The target is RlpA, an endolytic peptidoglycan transglycosylase from Pseudomonadota, a bacterial enzyme that cuts the glycan strands of the cell wall. The chain used here may be only one domain of it.

Target sequence: MHWTGWLASGLALTCGIASADAATQGPKRFSGIAAFYDTNYAGRTASGERYDPNKFTAAHRTLPFGTRLRVVDTRTKRSVVVVINDRGPFTKGRVIDLSLAAAKALRMTTRGLIKVTAIEQPAAFTTAAKPQAR

The binder is an antibody Fv, a heavy variable domain (VH) paired with a light one (VL). Residues are numbered sequentially along each chain as shown, not by an antibody scheme.

Starting VH and VL: VH: DVQLKQSGPGLVQPSQSLSITCTVSGFSLTSASIHWVRQSPGKGLEWLGVIFGVGEKIYNAAFISRLTISKDNSKSQVFFKMNSLQANDTGIYYCGRDGNNGNIDYWGQGTSVTVSS VL: DIQMTQTTSSLSASLGDRVTISCRASQDILNALNWYQQKPDGTVKLLIYYTDDLHSGVPSRFSGSGSGTDYSLTISNLEQEDIATYFCQQGASTIRTFGGGTKLEIK

Computed backbone of the complex, before any changes:
């Protein structure tokens, strides 16, 4: 057992020292401060798409474009699924910038900065192209 | 260079409307949010509202019934209109650009407004 | 609304002094604390953003610190041009709020 090299505490052996379970294959998650786009950048995100304030998208410093994240407000427990199509934020402590639609879905636009946990979602085919005529 | 230049009347009679135009240069209004802040003798600096690059607005609840912020992106102009001015609305009114860290990174020169009694 | 408090409304100091101006928020503002200088002519400039980052062109004698609810601005080696009123402002909420200001006079 890899994680038993140094061992955890008591019922703590039941340890959520799930750090040993830091099997790198679990769903990636991170926490930090989220903001939202309060501006329309020069029309295009870092992925080359036009920024659309009505789509559920986000900026992240390093995650691949097309990555799906469930972003959970740690205070209200509201969540939204966004697709990474942009780079940033570069301010320390900020981990994600949400599109305006995503921020509205979290009801955070008046509050401004919120604390979130973001959880990588499987690459699902439910991101299929928008139906034509609808 | 980023600049915000303000125009508008300095003297206003009670119950009249105040209109200020903030003309910007060195950046596009489609790419930036513009805040309005006033300074009054008794209350210091007071945030009034913001217009986003996408055109949506958030107002200070104390002013929402009499304040309208709008813009013309093609003219690089933001418009501030506040109705029903009273003596305690006397002060200096500023527009300013959102700096993306919750700050206002460049300020207009201010418009001094006196509401005569 | 998040209340911002600067308990010192005015401050007198000598050229070359080091001064510290305090600012307190009514709740955690997640380091989104900004400092502004207002000159006597009414000109307002950003000095420090996000607690401790200097805005472009600001002399390095200005510095910021703090976290949570408690923040400060420090001016080292005070110069004549530093005669101004200094305001803190929280940017954690879309509704910005400002401290009452600290007027700095040099004597």
């Amino acid at each position: 057992m890899h994680w038993t090299g140094w061992l955890a505490s008591g019922l703590a052996l039941t340890c959520g020292i799930a750090s040993a379970d830091a099997a790198t294959q679990g769903p990636k998650r991170f926490s930090g401060i989220a903001a939202f786009y309060d501006t329309n950048y020069a029309g295009r995100t870092a992925s080359g798409e036009r920024y659309d304030p009505n789509k559920f998208t986000a900026a992240h410093r390093t995650l691949p474009f097309g990555t799906r994240l469930r972003v959970v407000d740690t205070r209200t427990k509201r969540s939204v699924v966004v697709v990474i199509n942009d780079r940033g934020p570069f301010t320390k402590g900020r981990v994600i910038d949400l599109s305006l639609a995503a921020a509205k879905a979290l009801r955070m636009t008046t509050r401004g900065l919120i604390k979130v946990t973001a959880i990588e979602q499987p690459a699902a085919f439910t991101t299929a192209a928008k139906p034509q005529a609808r | 260079d980023v600049q915000l230049k303000q125009s508008g009347p300095g003297l206003v009679q009670p119950s009249q409307s105040l209109s200020i135009t903030c003309t910007v240069s060195g950046f596009s209004l489609t790419s930036a949010s513009i805040h309005w802040v006033r300074q009054s003798p008794g209350k210091g600096l007071e945030w009034l509202g913001v217009i986003f690059g996408v055109g949506e607005k958030i107002y200070n609840a104390a002013f929402i019934s009499r304040l309208t912020i709008s813009k013309d992106n093609s003219k690089s102009q933001v418009f501030f209109k506040m109705n029903s001015l009273q003596a305690n609305d006397t002060g200096i009114y500023y527009c300013g650009r959102d700096g993306n860290n919750g700050n206002i990174d460049y300020w207009g020169q201010g418009t001094s407004v006196t509401v005569s009694s | 609304d998040i209340q911002m408090t600067q308990t010192t409304s005015s401050l007198s100091a000598s050229l070359g002094d080091r001064v510290t101006i305090s600012c307190r928020a009514s709740q955690d503002i997640l380091n989104a604390l900004n400092w502004y200088q207002q000159k006597p002519d009414g000109t307002v400039k950003l000095l420090i953003y996000y607690t401790d980052d200097l805005h472009s062109g600001v002399p390095s004698r200005f510095s910021g610190s703090g976290s949570g609810t408690d923040y400060s601005l420090t001016i080292s080696n005070l110069e004549q041009e530093d005669i101004a009123t200094y305001f803190c402002q929280q940017g954690a909420s879309t509704i910005r709020t400002f401290g009452g200001g600290t007027k700095l006079e040099i004597k």

Everything said here about structure and binding is computed by a structure prediction model; none of it has been measured at the bench.

The site on the target is mixed. F36 and I33 sit on strands and offer greasy surface, D38 begins a polar loop, K104 adds positive charge from a helix, and the loop from T109 to L113 exposes backbone. In the starting model, VH covers the F36, D38 and K104 side: F52 rests against F36 and D38, and E56 forms a salt bridge with K104. VL covers the T109 to L113 loop with CDR-L3, while D52 and D53 in CDR-L2 pair with K92. Each mutant below is compared with the template, meaning the best design so far. The starting design is the first template.

The first mutant combines two swaps, VH D98M in CDR-H3 and VL G91Y in CDR-L3. D98 has no steady contact with the target, and G91 only grazes target L113. On the matter of D98M with G91Y, predicted binding suffers badly, and the template stands. The model finds no placement it trusts, so the new contacts can't be read. One inference is that the bare glycine sits where a large side chain has little room; D98's contacts explain nothing.

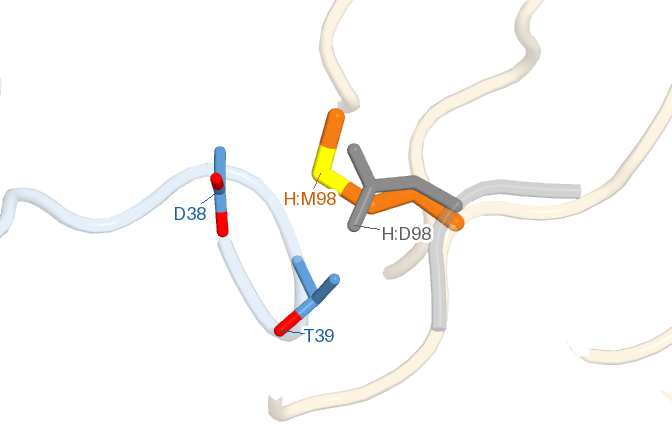
VH D98M near target D38 and T39, with the old side chain in gray, the new one in orange and the target's residues in blue. The close-ups each come from a single predicted structure, whose polar contacts are dashed; the text follows the consensus of the predictions, so the two can differ.

The next mutant pairs VL D53Y with VL T94M. D53 holds a salt bridge with target K92. T94 rests on T110, its side chain hydrogen-bonds to the backbone of T109, and its own backbone bonds to that of T110. Binding-wise, the D53Y and T94M variant is predicted to be about unchanged, so the template is kept. Y53 now lies against T91 and bonds to the backbone of K92, while M94 keeps the backbone bond to T110 and reaches F36. New contacts of a different kind probably offset the lost salt bridge and hydroxyl bond.

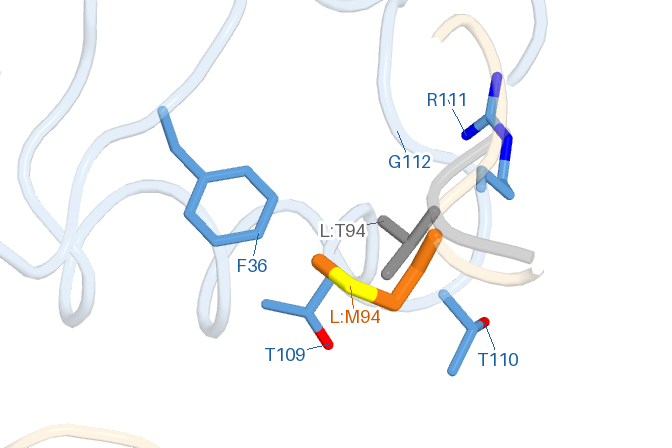
VL T94M beside target F36 and the T109 to G112 loop.

Three swaps come together now: VH S33L in CDR-H1, VH G53F in CDR-H2 and VL G91F. S33 and G53 both make slight contact with target D38 and T39, and G91 with L113. Variant S33L, G53F, G91F: a large loss in predicted affinity, and the template remains. No reliable pose emerges. All three replacements are bulky and greasy where the originals are small, which may crowd the interface, though the blame can't be divided.

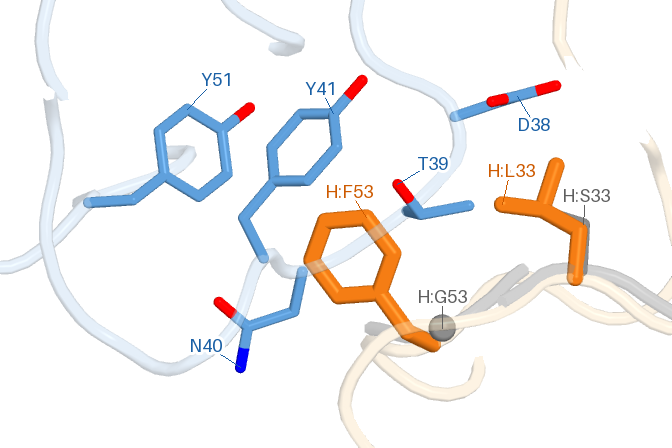
VH G53F and S33L, laid onto the earlier design's pose, near target D38, T39, N40, Y41 and Y51.

Here VH F52L joins VL G91P. F52 covers target F36 and D38 from CDR-H2; G91 is the glycine near L113. F52L with G91P: a much worse binder by prediction, and it isn't carried forward. The model again can't place the complex with confidence. Leucine gives up the aromatic ring facing F36, a plausible cost, but the proline could be just as responsible.

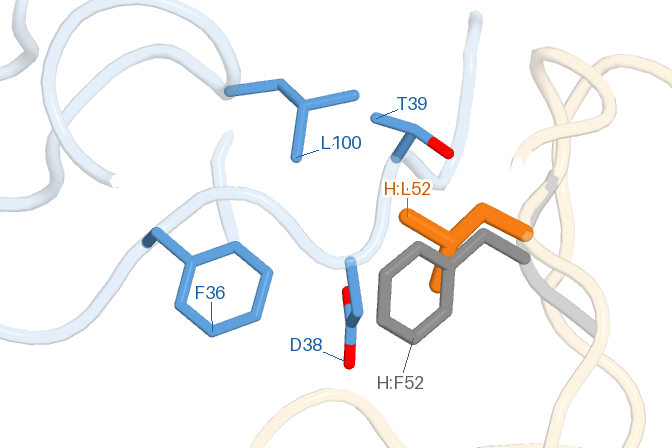
VH F52L with target F36, D38, T39 and L100.

The following mutant carries VH A32Q, VL S93T and VL I95F. A32 only brushes target T39, the S93 side chain hydrogen-bonds to the backbone of T110, and I95 lies against T110. Think of this trio as a serious downgrade to predicted binding; the template is unchanged. Its pose is too uncertain to interpret. Each new side chain is larger than the one it replaces, so crowding is a reasonable guess, with no way to say where.

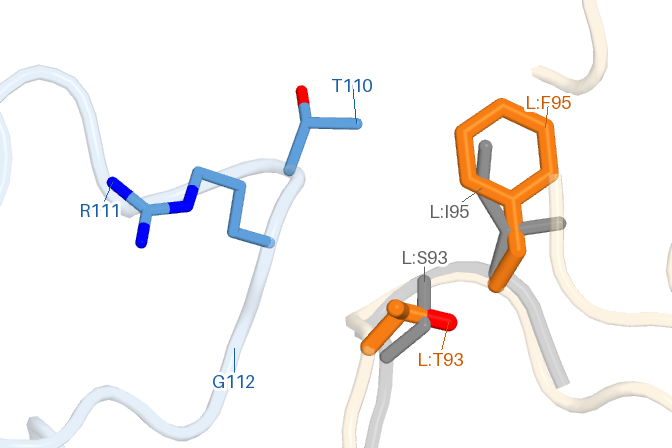
VL S93T and I95F with target T110, R111 and G112.

Next come VL Y50D and VL T94S. Y50, in CDR-L2, rests on target T91 and K92; T94 keeps the hydroxyl and backbone bonds described earlier. Following Y50D and T94S, this binder is expected to hold the target about as tightly as the template, which stays in place. D50 merely grazes T91, while S94 reproduces every listed contact of T94. Serine keeps the small hydroxyl, which likely explains why those contacts survive.

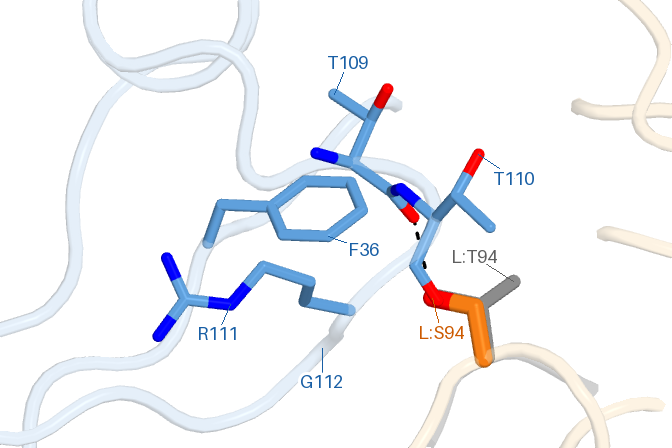
VL T94S with target F36 and the T109 to G112 loop.

Another trio follows: VH T30N, VH F52Y and VL A92M. T30 has a glancing contact with target T39, F52 covers F36 and D38, and the backbone of A92 bonds to that of L113. On the matter of T30N, F52Y and A92M, predicted binding falls sharply, and the template holds. No dependable contacts can be listed. Tyrosine is still aromatic, so loss of a ring can't be the reason here; the longer M92 or either of the other swaps may matter more.

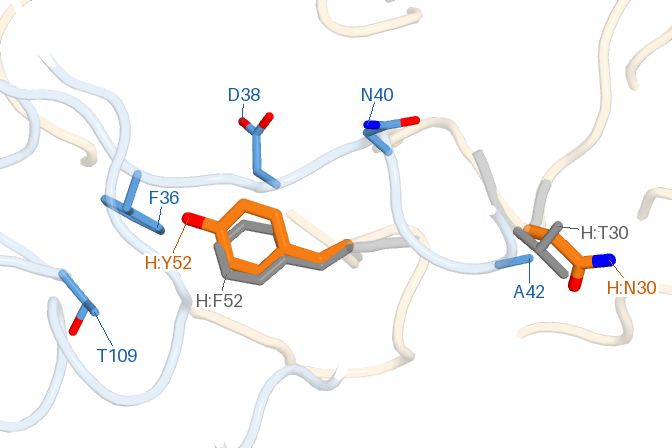
VH F52Y and T30N near target F36, D38, N40, A42 and T109.

This mutant has VH G53N, VH D98R and VL T94E. G53 lightly meets target D38 and T39, D98 has no steady partner, and T94 bonds to T109 and T110. Binding-wise, the G53N, D98R and T94E variant is predicted to be heavily impaired, so it is dropped. The model doesn't commit to a pose. E94 replaces a small neutral hydroxyl with a longer charged group, a likely handicap, but two other swaps share the result.

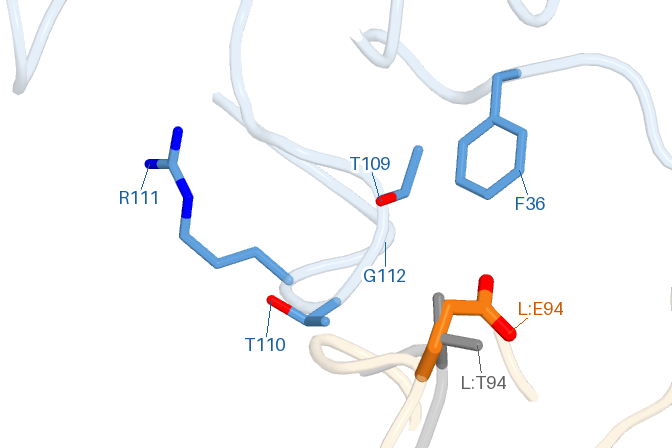
VL T94E with target F36 and the T109 to G112 loop.

Two CDR-H2 swaps arrive together, VH V54H and VH I58L. V54 lies against target P53, and I58 is only marginally in contact with T109 and T110. Variant V54H with I58L: predicted affinity takes a large loss, and the template continues. The interface is left unresolved. Histidine is more polar than valine and may suit P53 less well; I58L is a subtle change whose share is unknown.

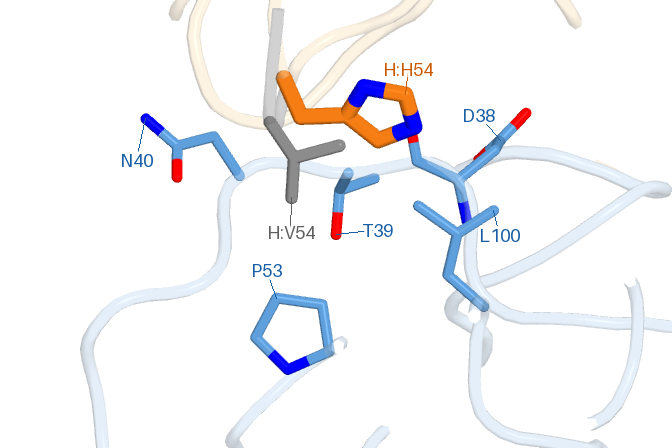
VH V54H near target D38, T39, N40, P53 and L100.

The next mutant holds VH F52W, VH G102R in CDR-H3 and VL D52G. F52 covers target F36 and D38, G102 touches nothing steadily, and D52 forms a salt bridge with K92. F52W, G102R and D52G together: a better binder by prediction, and this mutant becomes the template. W52 reaches L100 and T109 as well as F36 and D38, and R102 lies along G112 and L113. G52 has no steady contact, so its salt bridge is gone, as is the backbone bond from VH N100 to R94. The larger aromatic surface of W52 probably helps, though the three swaps aren't separated.

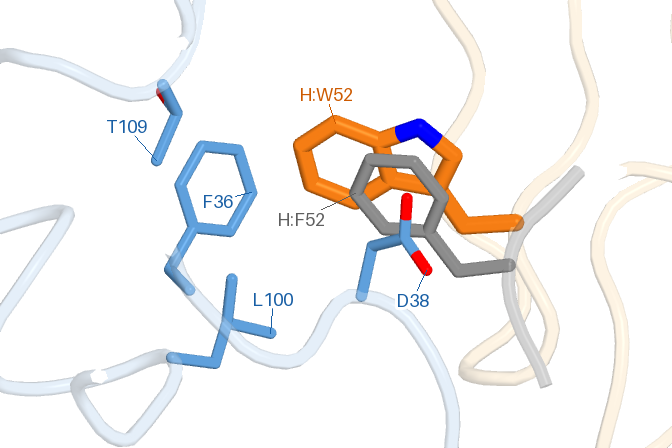
VH F52W with target F36, D38, L100 and T109.

On the new template, VL L30F in CDR-L1 is joined by VL H55Y in CDR-L2. L30 sits against target I33, L113 and K115; H55 has no steady contact. Think of L30F with H55Y as an upgrade to predicted binding, and it becomes the template. F30 meets the same three residues, and Y55 still touches nothing steadily. The gain comes despite a lost salt bridge between VL D28 and K115. An aromatic ring may suit this greasy patch better, but the contact list doesn't prove it.

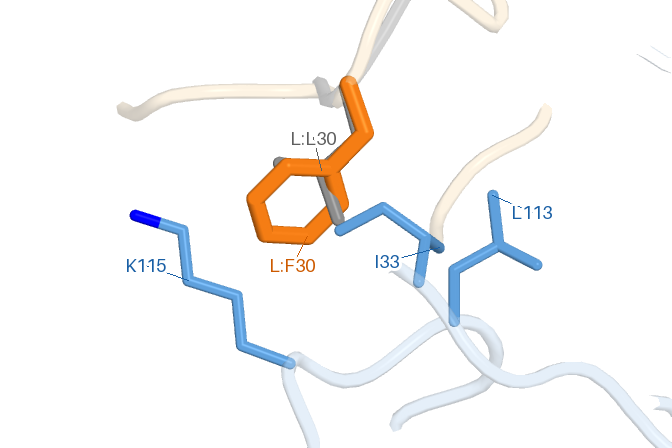
VL L30F with target I33, L113 and K115.

Now VH T30V and VH S31N combine with VL A92Y. In this template the backbone of T30 bonds to that of target N40, S31 grazes T39, and the backbone of A92 bonds to that of L113. Following T30V, S31N and A92Y, this binder is expected to hold the target far less tightly, so the template stays. Yet Y92 keeps its backbone bond and adds side-chain contacts with L113, and N31 gains Y41. Meanwhile V30 loses the bond to N40, VH G53 loses one to D38, and F30 leaves L113. The bulky Y92 may disturb its neighbors; extra contacts at one residue don't guarantee a better whole.

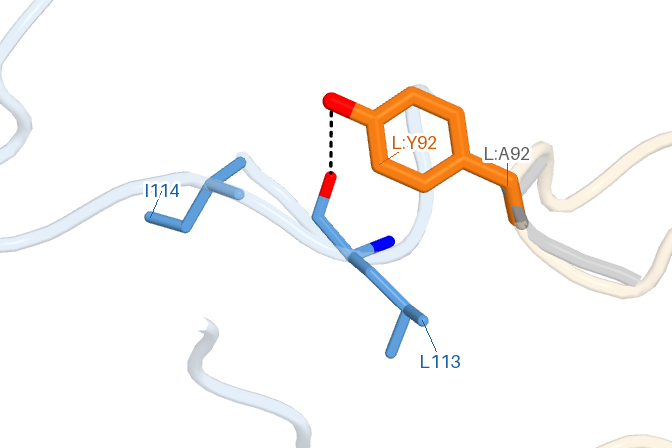
VL A92Y with target L113 and I114.

The next trio is VH W52F, VH V54N and VL S93H. W52 covers target F36, D38, L100 and T109. V54 bonds through its backbone to D38 and nestles against D38, T39, N40 and L100, while S93 lightly meets T110, R111 and G112. On the matter of W52F, V54N and S93H, predicted binding suffers greatly, and the template is retained. The pose is no longer trustworthy. Less aromatic surface at position 52 and a polar group in place of V54 are both plausible costs.

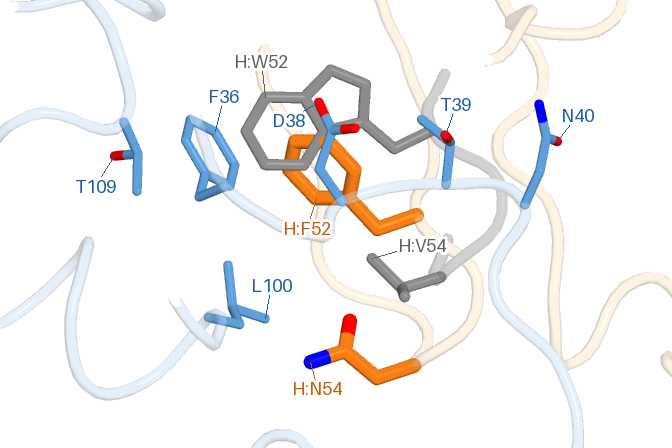
VH W52F and V54N with target F36, D38, T39, N40, L100 and T109.

VL Y50T and VL T94S come next. Y50 rests on target T91 and bonds to the backbone of K92; T94 bonds to T109 and T110. Binding-wise, the Y50T and T94S variant is predicted to be improved, and it becomes the template. T50 still touches T91 but loses the bond to K92, and S94 keeps all of T94's listed contacts. These contacts don't explain the gain, and neither swap can claim it alone.

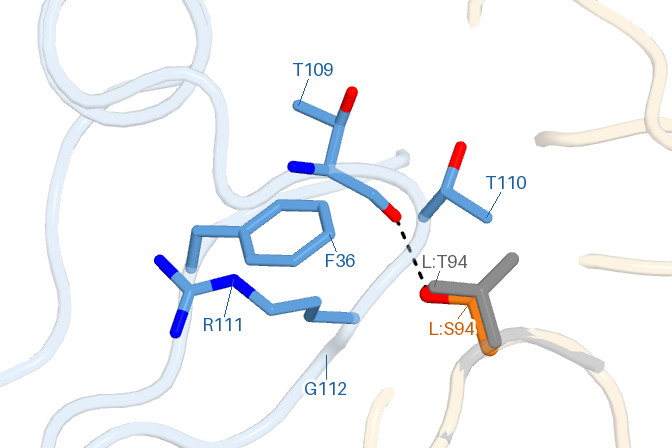
VL T94S, on the newer template, with target F36 and the T109 to G112 loop.

This mutant pairs VH T30E with VL A92I. The backbone of T30 bonds to that of target N40, and the backbone of A92 to that of L113. Variant T30E with A92I: a large loss in predicted affinity, and the template is kept. The predicted complex is too unsure to describe. I92 is bulkier than alanine and E30 brings a charge; either could upset a tight fit.

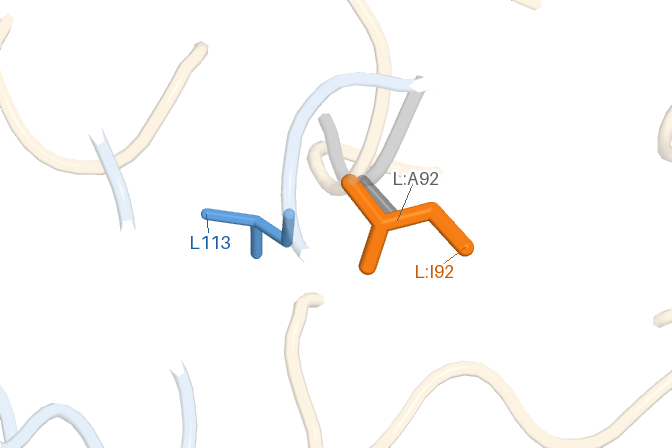
VL A92I, laid onto the earlier design's pose, with target L113.

The last mutant brings VH G53I, VH E56S and VL S93P. The backbone of G53 bonds to that of target D38, E56 forms its salt bridge with K104, and the S93 side chain bonds to the backbone of T110. G53I, E56S and S93P: a much worse binder by prediction, and the template survives. No pose can be relied on. Serine can't replace the charge of E56, and proline lacks the hydroxyl of S93, so both are likely costs, unseparated from G53I.

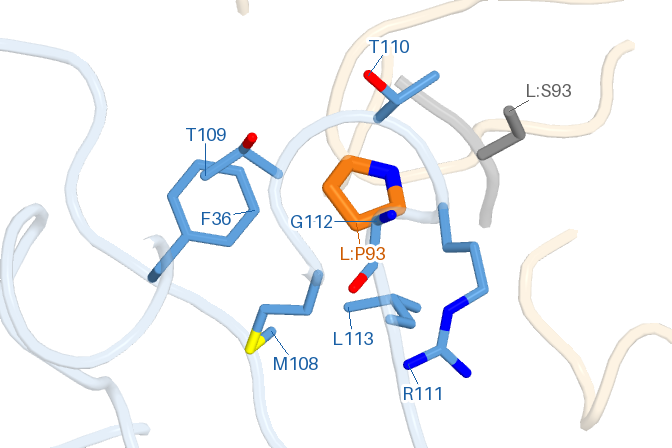
VL S93P, laid onto the earlier design's pose, with target F36 and the M108 to L113 stretch.

The overall best is therefore the mutant that brought in VL Y50T and T94S, on top of VH F52W and G102R and VL D52G, L30F and H55Y. It is predicted to bind far better than the starting design, with a confidently modelled interface.

Best VH and VL: VH: DVQLKQSGPGLVQPSQSLSITCTVSGFSLTSASIHWVRQSPGKGLEWLGVIWGVGEKIYNAAFISRLTISKDNSKSQVFFKMNSLQANDTGIYYCGRDGNNRNIDYWGQGTSVTVSS VL: DIQMTQTTSSLSASLGDRVTISCRASQDIFNALNWYQQKPDGTVKLLIYTTGDLYSGVPSRFSGSGSGTDYSLTISNLEQEDIATYFCQQGASSIRTFGGGTKLEIK

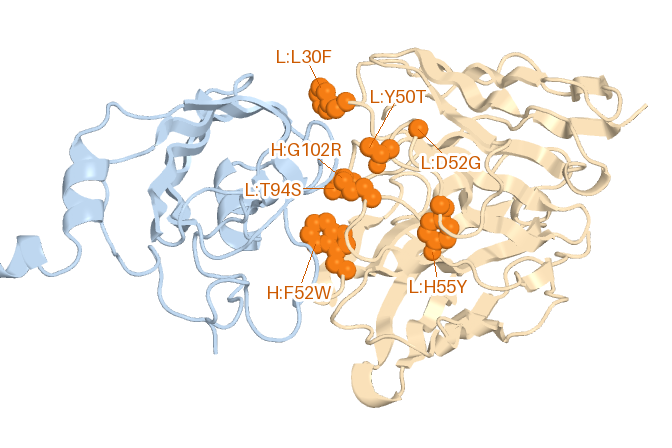
The whole complex, with the target in pale blue, the binder in pale orange and the side chains that differ from the start as orange spheres.

What does this target want from a binder? The predictions favor a broad aromatic side chain at VH 52, over F36, D38 and T109; tryptophan is in the best design, while mutants with leucine, tyrosine or a return to phenylalanine all fare badly, always with partner swaps. Beside it, they favor a greasy V54 over histidine or asparagine, and a negative E56 to answer K104. At VL 30, an aromatic ring suits I33 and L113, and at VH 102 an arginine lies against L113, though both arrived with other swaps.

Against the T109 to L113 loop, small residues do best. S93 and a small hydroxyl at VL 94 bond to exposed backbone; methionine is tolerated at 94, but the mutant with glutamate there fails. Every mutant that enlarges VL G91, VL A92 or VH G53 is predicted to be far worse, so those positions are best left small. VH T30 and D98 are also safer untouched, for reasons the contacts don't show. The CDR-L2 edge near T91 and K92 is more forgiving: its salt bridges can go without predicted harm. Since most swaps were tried in company, these are leanings to test one at a time, not rules.